Engineer: The site on galactoside O-acetyltransferase from Pseudomonadota mixes backbone hydrogen-bonding groups with oily, polar and charged side chains. How should a minibinder meet that chemistry?

The target is: MSIGTGFTTGQYCRIEAANGKEGKKTLTIGSHVEINDACHIAALDSITIGNNVLIASQVYITDHDHGEITKEELLIHPNQRKLVYAPVVIEDDVWIGEKVAILKGVTVGKGSVIGAGAVVTKDVPPYSVAAGIPARILKTL

The starting binder is: RKYILVEIILKTEKGNELLLRWTWFFDEDLPDESEEAKRIVRDGAEYLRNIMKMAVEAKVRVSGTMSQKMKDFMIELLNQ

Here is the predicted structure of the unmutated complex.
Amino acid sequence: MSIGTGFTTGQYCRIEAANGKEGKKTLTIGSHVEINDACHIAALDSITIGNNVLIASQVYITDHDHGEITKEELLIHPNQRKLVYAPVVIEDDVWIGEKVAILKGVTVGKGSVIGAGAVVTKDVPPYSVAAGIPARILKTL
Amino acid sequence: RKYILVEIILKTEKGNELLLRWTWFFDEDLPDESEEAKRIVRDGAEYLRNIMKMAVEAKVRVSGTMSQKMKDFMIELLNQ
């Protein structure tokens, strides 16, 4: 994990990272990043947050899940099913609204805004507004 | 999998508390007290000490499936 200057959090945040072999960092946070109350960042592969990012309360960011469940995987207990990883990138100047979820493999482009309650499953272009479940691009700024 | 888990409750200058959870994974074939395992722990401890300098208070708990000697080694290094 690396963290730039001016990083702040609210209460009850949970920030989870891991170190891989050869000093791999699973979480990188730039400068002037504000994370509000009760956010959860779970980095087991790669999450990169740029500079000047505002993350509202109760946001969830993860670089992994169990992926698509095959018939073969239905034969094993869910806690033993393998994890699928894909990198998450939150670029500079992004504003993430309250109760947003950013799922594995998503890049949120520079200067974009994610509306409250959205579940972001696909990339958001730069300077865009996305919202909804699943998130859709509402507007390019 | 073999691991050391470090949990740190930090208090910021504004008085907010947050939980950092950091897991070091080790290969099953790597002996718990090998020089490579010690190197991984040493590098991790130095990094965490630098993060803890950003807090006015920090409470640290170390757990995991690695040997108690390796967990104690992490604690010792974090207290430097």

Analyst: The structures and every shift in binding come from computation, not measurement. Each variant is compared with the working design, the best so far.

Engineer: What does T12I+L18I do? Binder Thr12 has no steady target contact, while Leu18, on the binder's second strand, rests against target Thr9 and Cys13.

Analyst: Predicted binding is reduced, and no reliable pose emerges. Isoleucine's branching near the backbone may fit poorly, but either edit could be responsible.

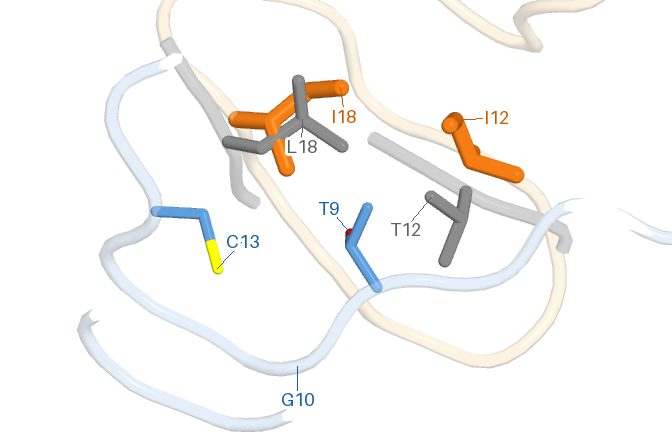
T12I+L18I near target Thr9, Gly10 and Cys13, with old side chains gray, new ones orange and target residues blue. The close-ups each come from a single predicted structure, whose polar contacts are dashed; the text counts only contacts that most of the models share.

Engineer: And L18Q alone, changing that same leucine?

Analyst: It ranks worse, with an uncertain pose. A polar amide probably substitutes poorly for hydrocarbon beside target Cys13.

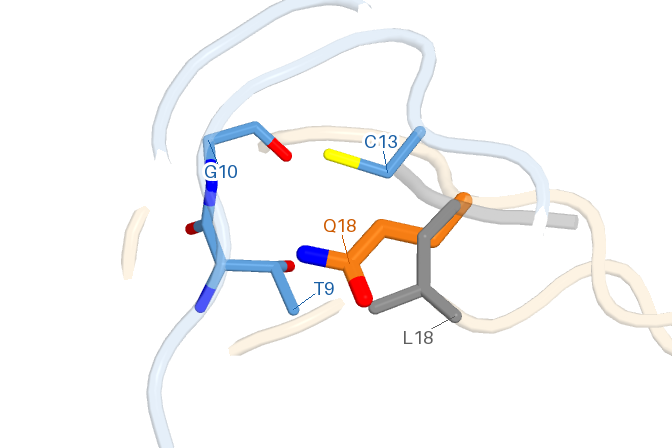
L18Q laid onto the earlier pose, near target Thr9, Gly10 and Cys13.

Engineer: What about N16L? Binder Asn16 lies against target Gly10 and Gln11, hydrogen-bonding to Gln11 and the Thr9 backbone.

Analyst: Predicted affinity falls. The new contacts are uncertain, but leucine's side chain cannot form hydrogen bonds, which may matter along this target loop.

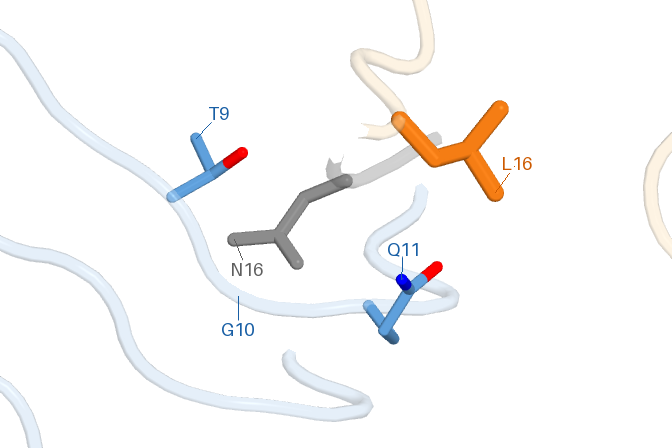
N16L laid onto the earlier pose, near target Thr9, Gly10 and Gln11.

Engineer: How does R21P fare? Binder Arg21 pairs its backbone with target Ile15 and Ala17 and forms a salt bridge with Glu16, though the target's like-charged Arg14 is close.

Analyst: It is predicted to bind more weakly, without a dependable pose. Proline lacks a backbone amide hydrogen, so it likely disrupts the strand pairing, besides removing the charge.

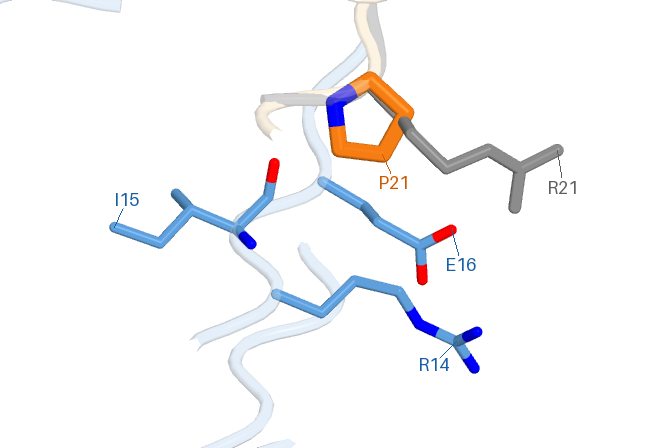
R21P laid onto the earlier pose, near target Arg14, Ile15 and Glu16.

Engineer: What about T12N+W24L? Binder Thr12 has no steady partner, and Trp24 leans on target Asn19.

Analyst: Predicted binding is greatly improved, and this becomes the working design. Asn12 grazes target Thr9, and Leu24 keeps the Asn19 contact. Binder Leu18 now reaches target Ile15, and binder Leu20 reaches target Met1. The strand may settle more snugly, though neither edit can be credited alone.

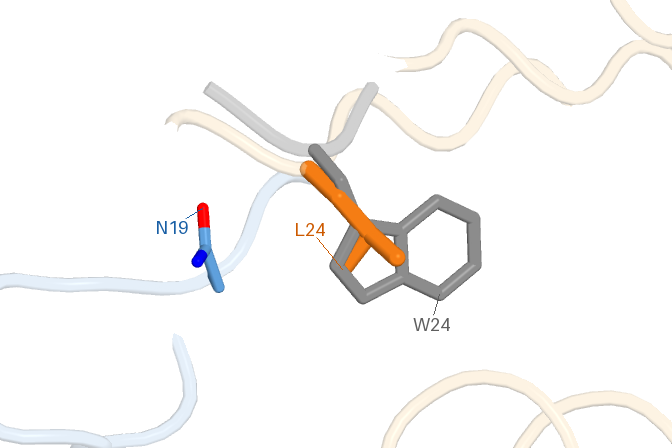
W24L beside target Asn19.

Engineer: And L24K, replacing that leucine against target Asn19?

Analyst: Predicted affinity falls sharply, and the pose is unresolved. Leucine and tryptophan both offer uncharged packing surface here, so a charge may be hard to accommodate.

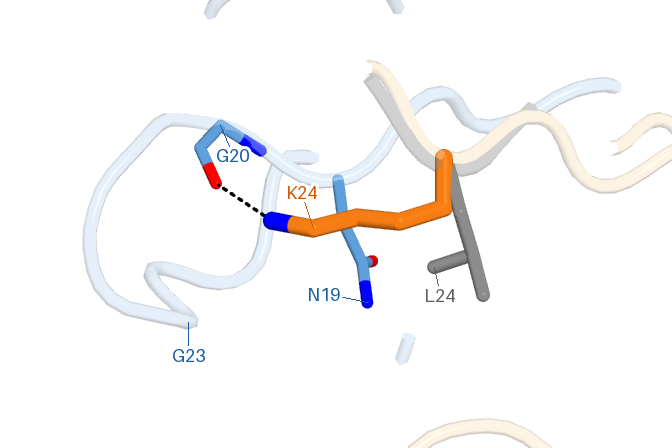
L24K near target Asn19, Gly20 and Gly23.

Engineer: What does T23F+F25S do? Binder Thr23 pairs backbones with target Ala17 and Asn19. Binder Phe25 touches target Ala18 and makes a backbone hydrogen bond to Asn19.

Analyst: Predicted binding is essentially unchanged, so neither edit is kept. Phe23 retains the pairing and meets target Ala18, which binder Trp22 leaves, while Ser25 only brushes Asn19. Packing gains and losses may cancel.

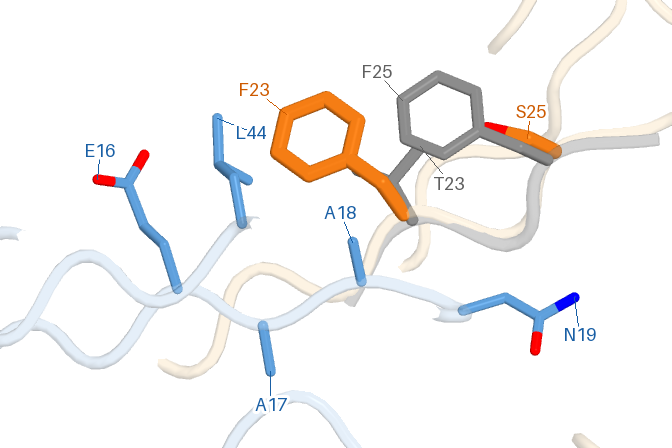
T23F+F25S near target Ala17, Ala18 and Asn19.

Engineer: And L18I+R21N? Binder Leu18 now contacts target Cys13 and Ile15, and Arg21 has its salt bridge to target Glu16.

Analyst: The variant ranks worse. Ile18 keeps both contacts and adds target Thr9. Asn21 preserves the backbone pairing but loses the salt bridge, a plausible cause, although the isoleucine may contribute.

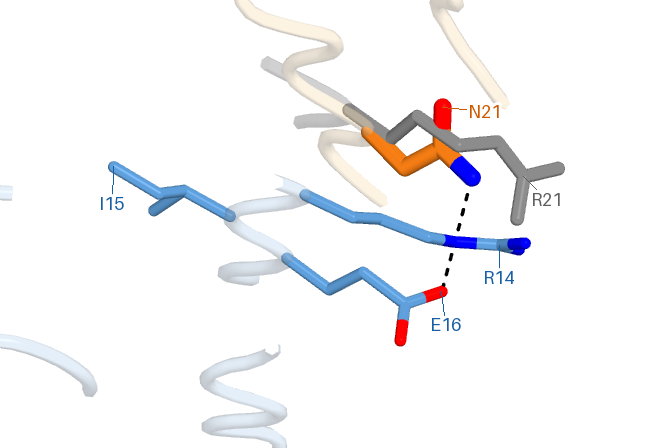
R21N near target Arg14, Ile15 and Glu16.

Engineer: What about W22D? Binder Trp22 covers target Ala17 and Ala18.

Analyst: It is predicted to destabilize the complex. Asp22 touches only target Met1, and binder Tyr47 gains contact with target Lys25. A small carboxylate probably cannot replace a broad ring over the alanines.

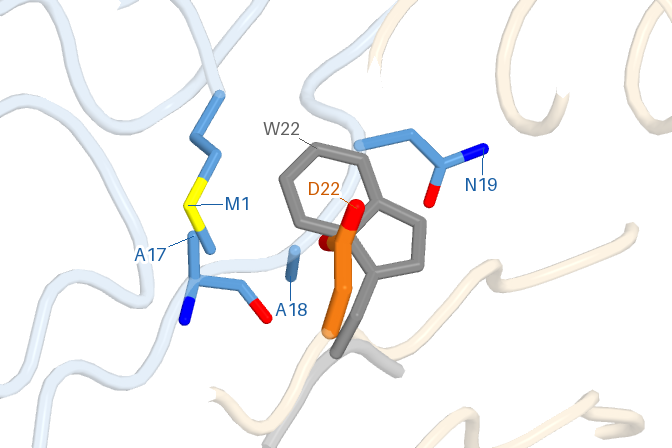
W22D near target Met1, Ala17, Ala18 and Asn19.

Engineer: And E17Q? Binder Glu17 hydrogen-bonds through its backbone to target Gln11 and Tyr12.

Analyst: It ranks about the same, so Glu17 stays. Glutamine makes the same bonds, suggesting that the charge matters little here.

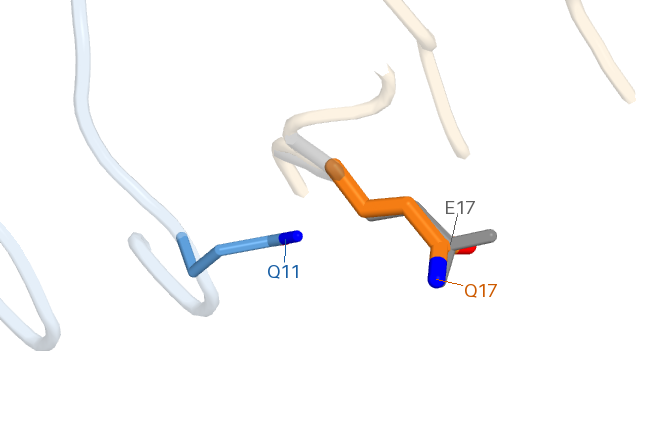
E17Q beside target Gln11.

Engineer: How does L20M+R21Y fare? Binder Leu20 sits against target Met1 and Ile15, while Arg21 pairs with target Glu16.

Analyst: Predicted binding is greatly reduced. Met20 loses Ile15. Tyr21 keeps the backbone bonds and lies against target Arg14 and Glu16, without a salt bridge. Either loss, or both, could explain the drop.

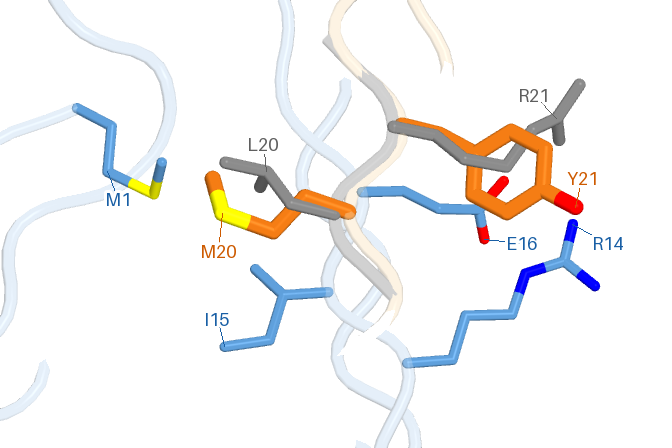
L20M+R21Y near target Met1, Arg14, Ile15 and Glu16.

Engineer: What about G15V? Binder Gly15 only skims target Gln11.

Analyst: It ranks far worse and has no trustworthy pose. That faint contact doesn't explain the result. Perhaps valine crowds the site or cannot adopt glycine's backbone angles.

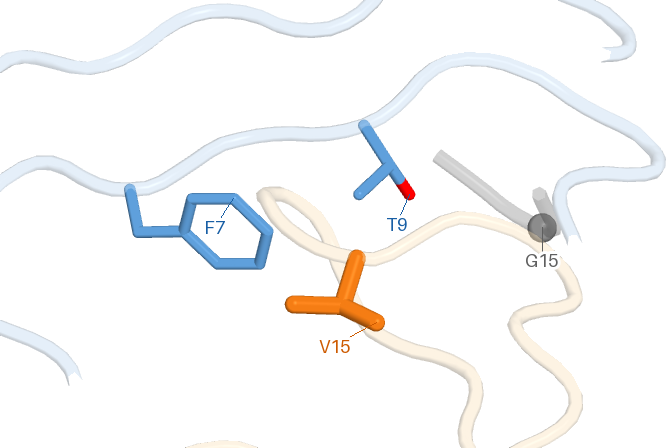
G15V laid onto the earlier pose, near target Phe7 and Thr9.

Engineer: And L20F, at the leucine touching target Met1 and Ile15?

Analyst: Predicted affinity holds about level, and Leu20 stays. Phenylalanine keeps both contacts and adds target Ala17, so the extra bulk seems tolerated but unrewarded.

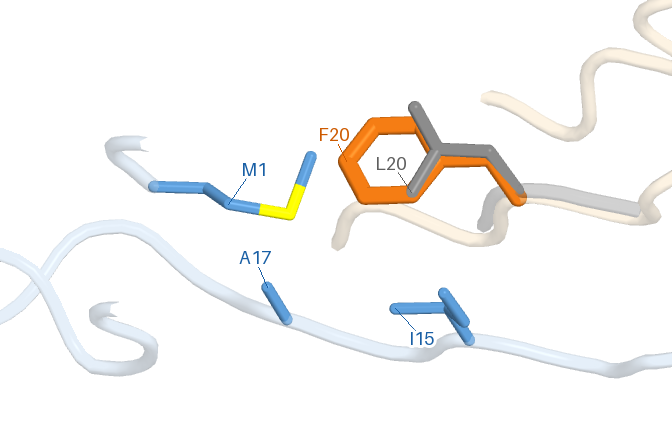
L20F near target Met1, Ile15 and Ala17.

Engineer: What does N16Q+T23F do? Binder Asn16 now rests on target Gly10 and Gln11, and Thr23 pairs with target Ala17 and Asn19.

Analyst: Predicted binding is about unchanged, and neither edit carries forward. Gln16 retains only Gln11. Phe23 keeps the pairing and adds target Ala18 and Leu44, while binder Arg21 comes against the target's positive Arg14. These effects may offset one another.

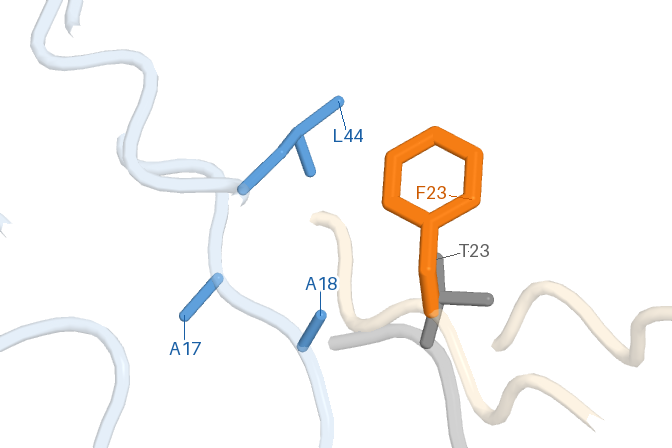
T23F near target Ala17, Ala18 and Leu44.

Engineer: What about Y47D? Tyr47, on the binder's first helix, scarcely reaches target Met1.

Analyst: Predicted affinity rises sharply, and the edit joins the working design. Asp47 hydrogen-bonds to target Asn19 and forms a salt bridge with target Lys25. Trading a marginal contact for complementary polar ones likely accounts for the gain.

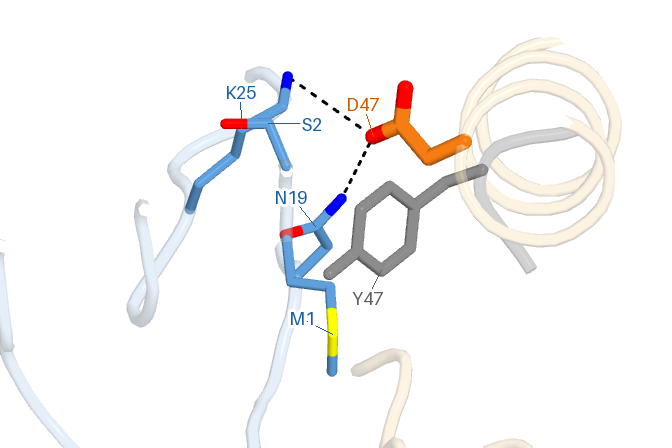
Y47D near target Met1, Ser2, Asn19 and Lys25.

Engineer: And A55F? Ala55, in a binder loop, makes no lasting target contact.

Analyst: It is predicted to bind more tightly and is kept. Phe55 meets target Phe7. That aromatic packing probably outweighs the packing lost between binder Arg21 and target Glu16, and between binder Trp22 and target Ala18.

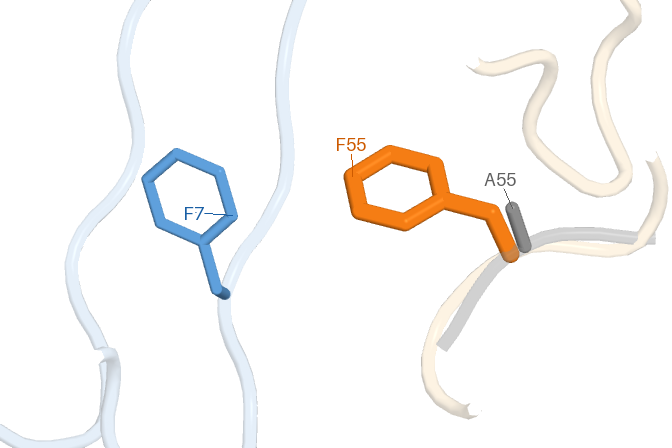
A55F beside target Phe7.

Engineer: Which design ranks best overall?

Analyst: The one carrying T12N+W24L+Y47D+A55F. It ranks far better than the start, and its interface is predicted with confidence.

Its sequence is: RKYILVEIILKNEKGNELLLRWTLFFDEDLPDESEEAKRIVRDGAEDLRNIMKMFVEAKVRVSGTMSQKMKDFMIELLNQ

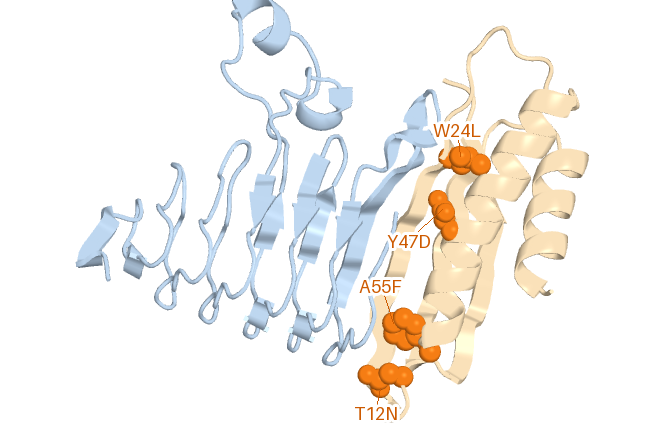
The final complex, with the target pale blue, the binder pale orange and side chains that differ from the start as orange spheres.

Engineer: So what does this target want from a binder?

Analyst: The predictions favor a strand whose residues 17, 19, 21, 23 and 25 pair backbones with the target from Tyr12 to Asn19. Along the binder, they favor glycine at 15, a polar amide at 16, leucine at 18 and 24, leucine or phenylalanine at 20, tryptophan at 22, and arginine at 21 facing target Glu16. Beyond that strand, they favor aspartate at 47 for target Asn19 and Lys25, and an aromatic ring at 55 for target Phe7. Binder Asn12 ends up hydrogen-bonded to the target's Thr9 backbone, though its separate contribution is unknown.

They disfavor proline at 21, valine at 15, leucine at 16, and polar or charged replacements at packing positions 18, 22 and 24. Extra bulk at 20 or 23 shows no clear predicted benefit.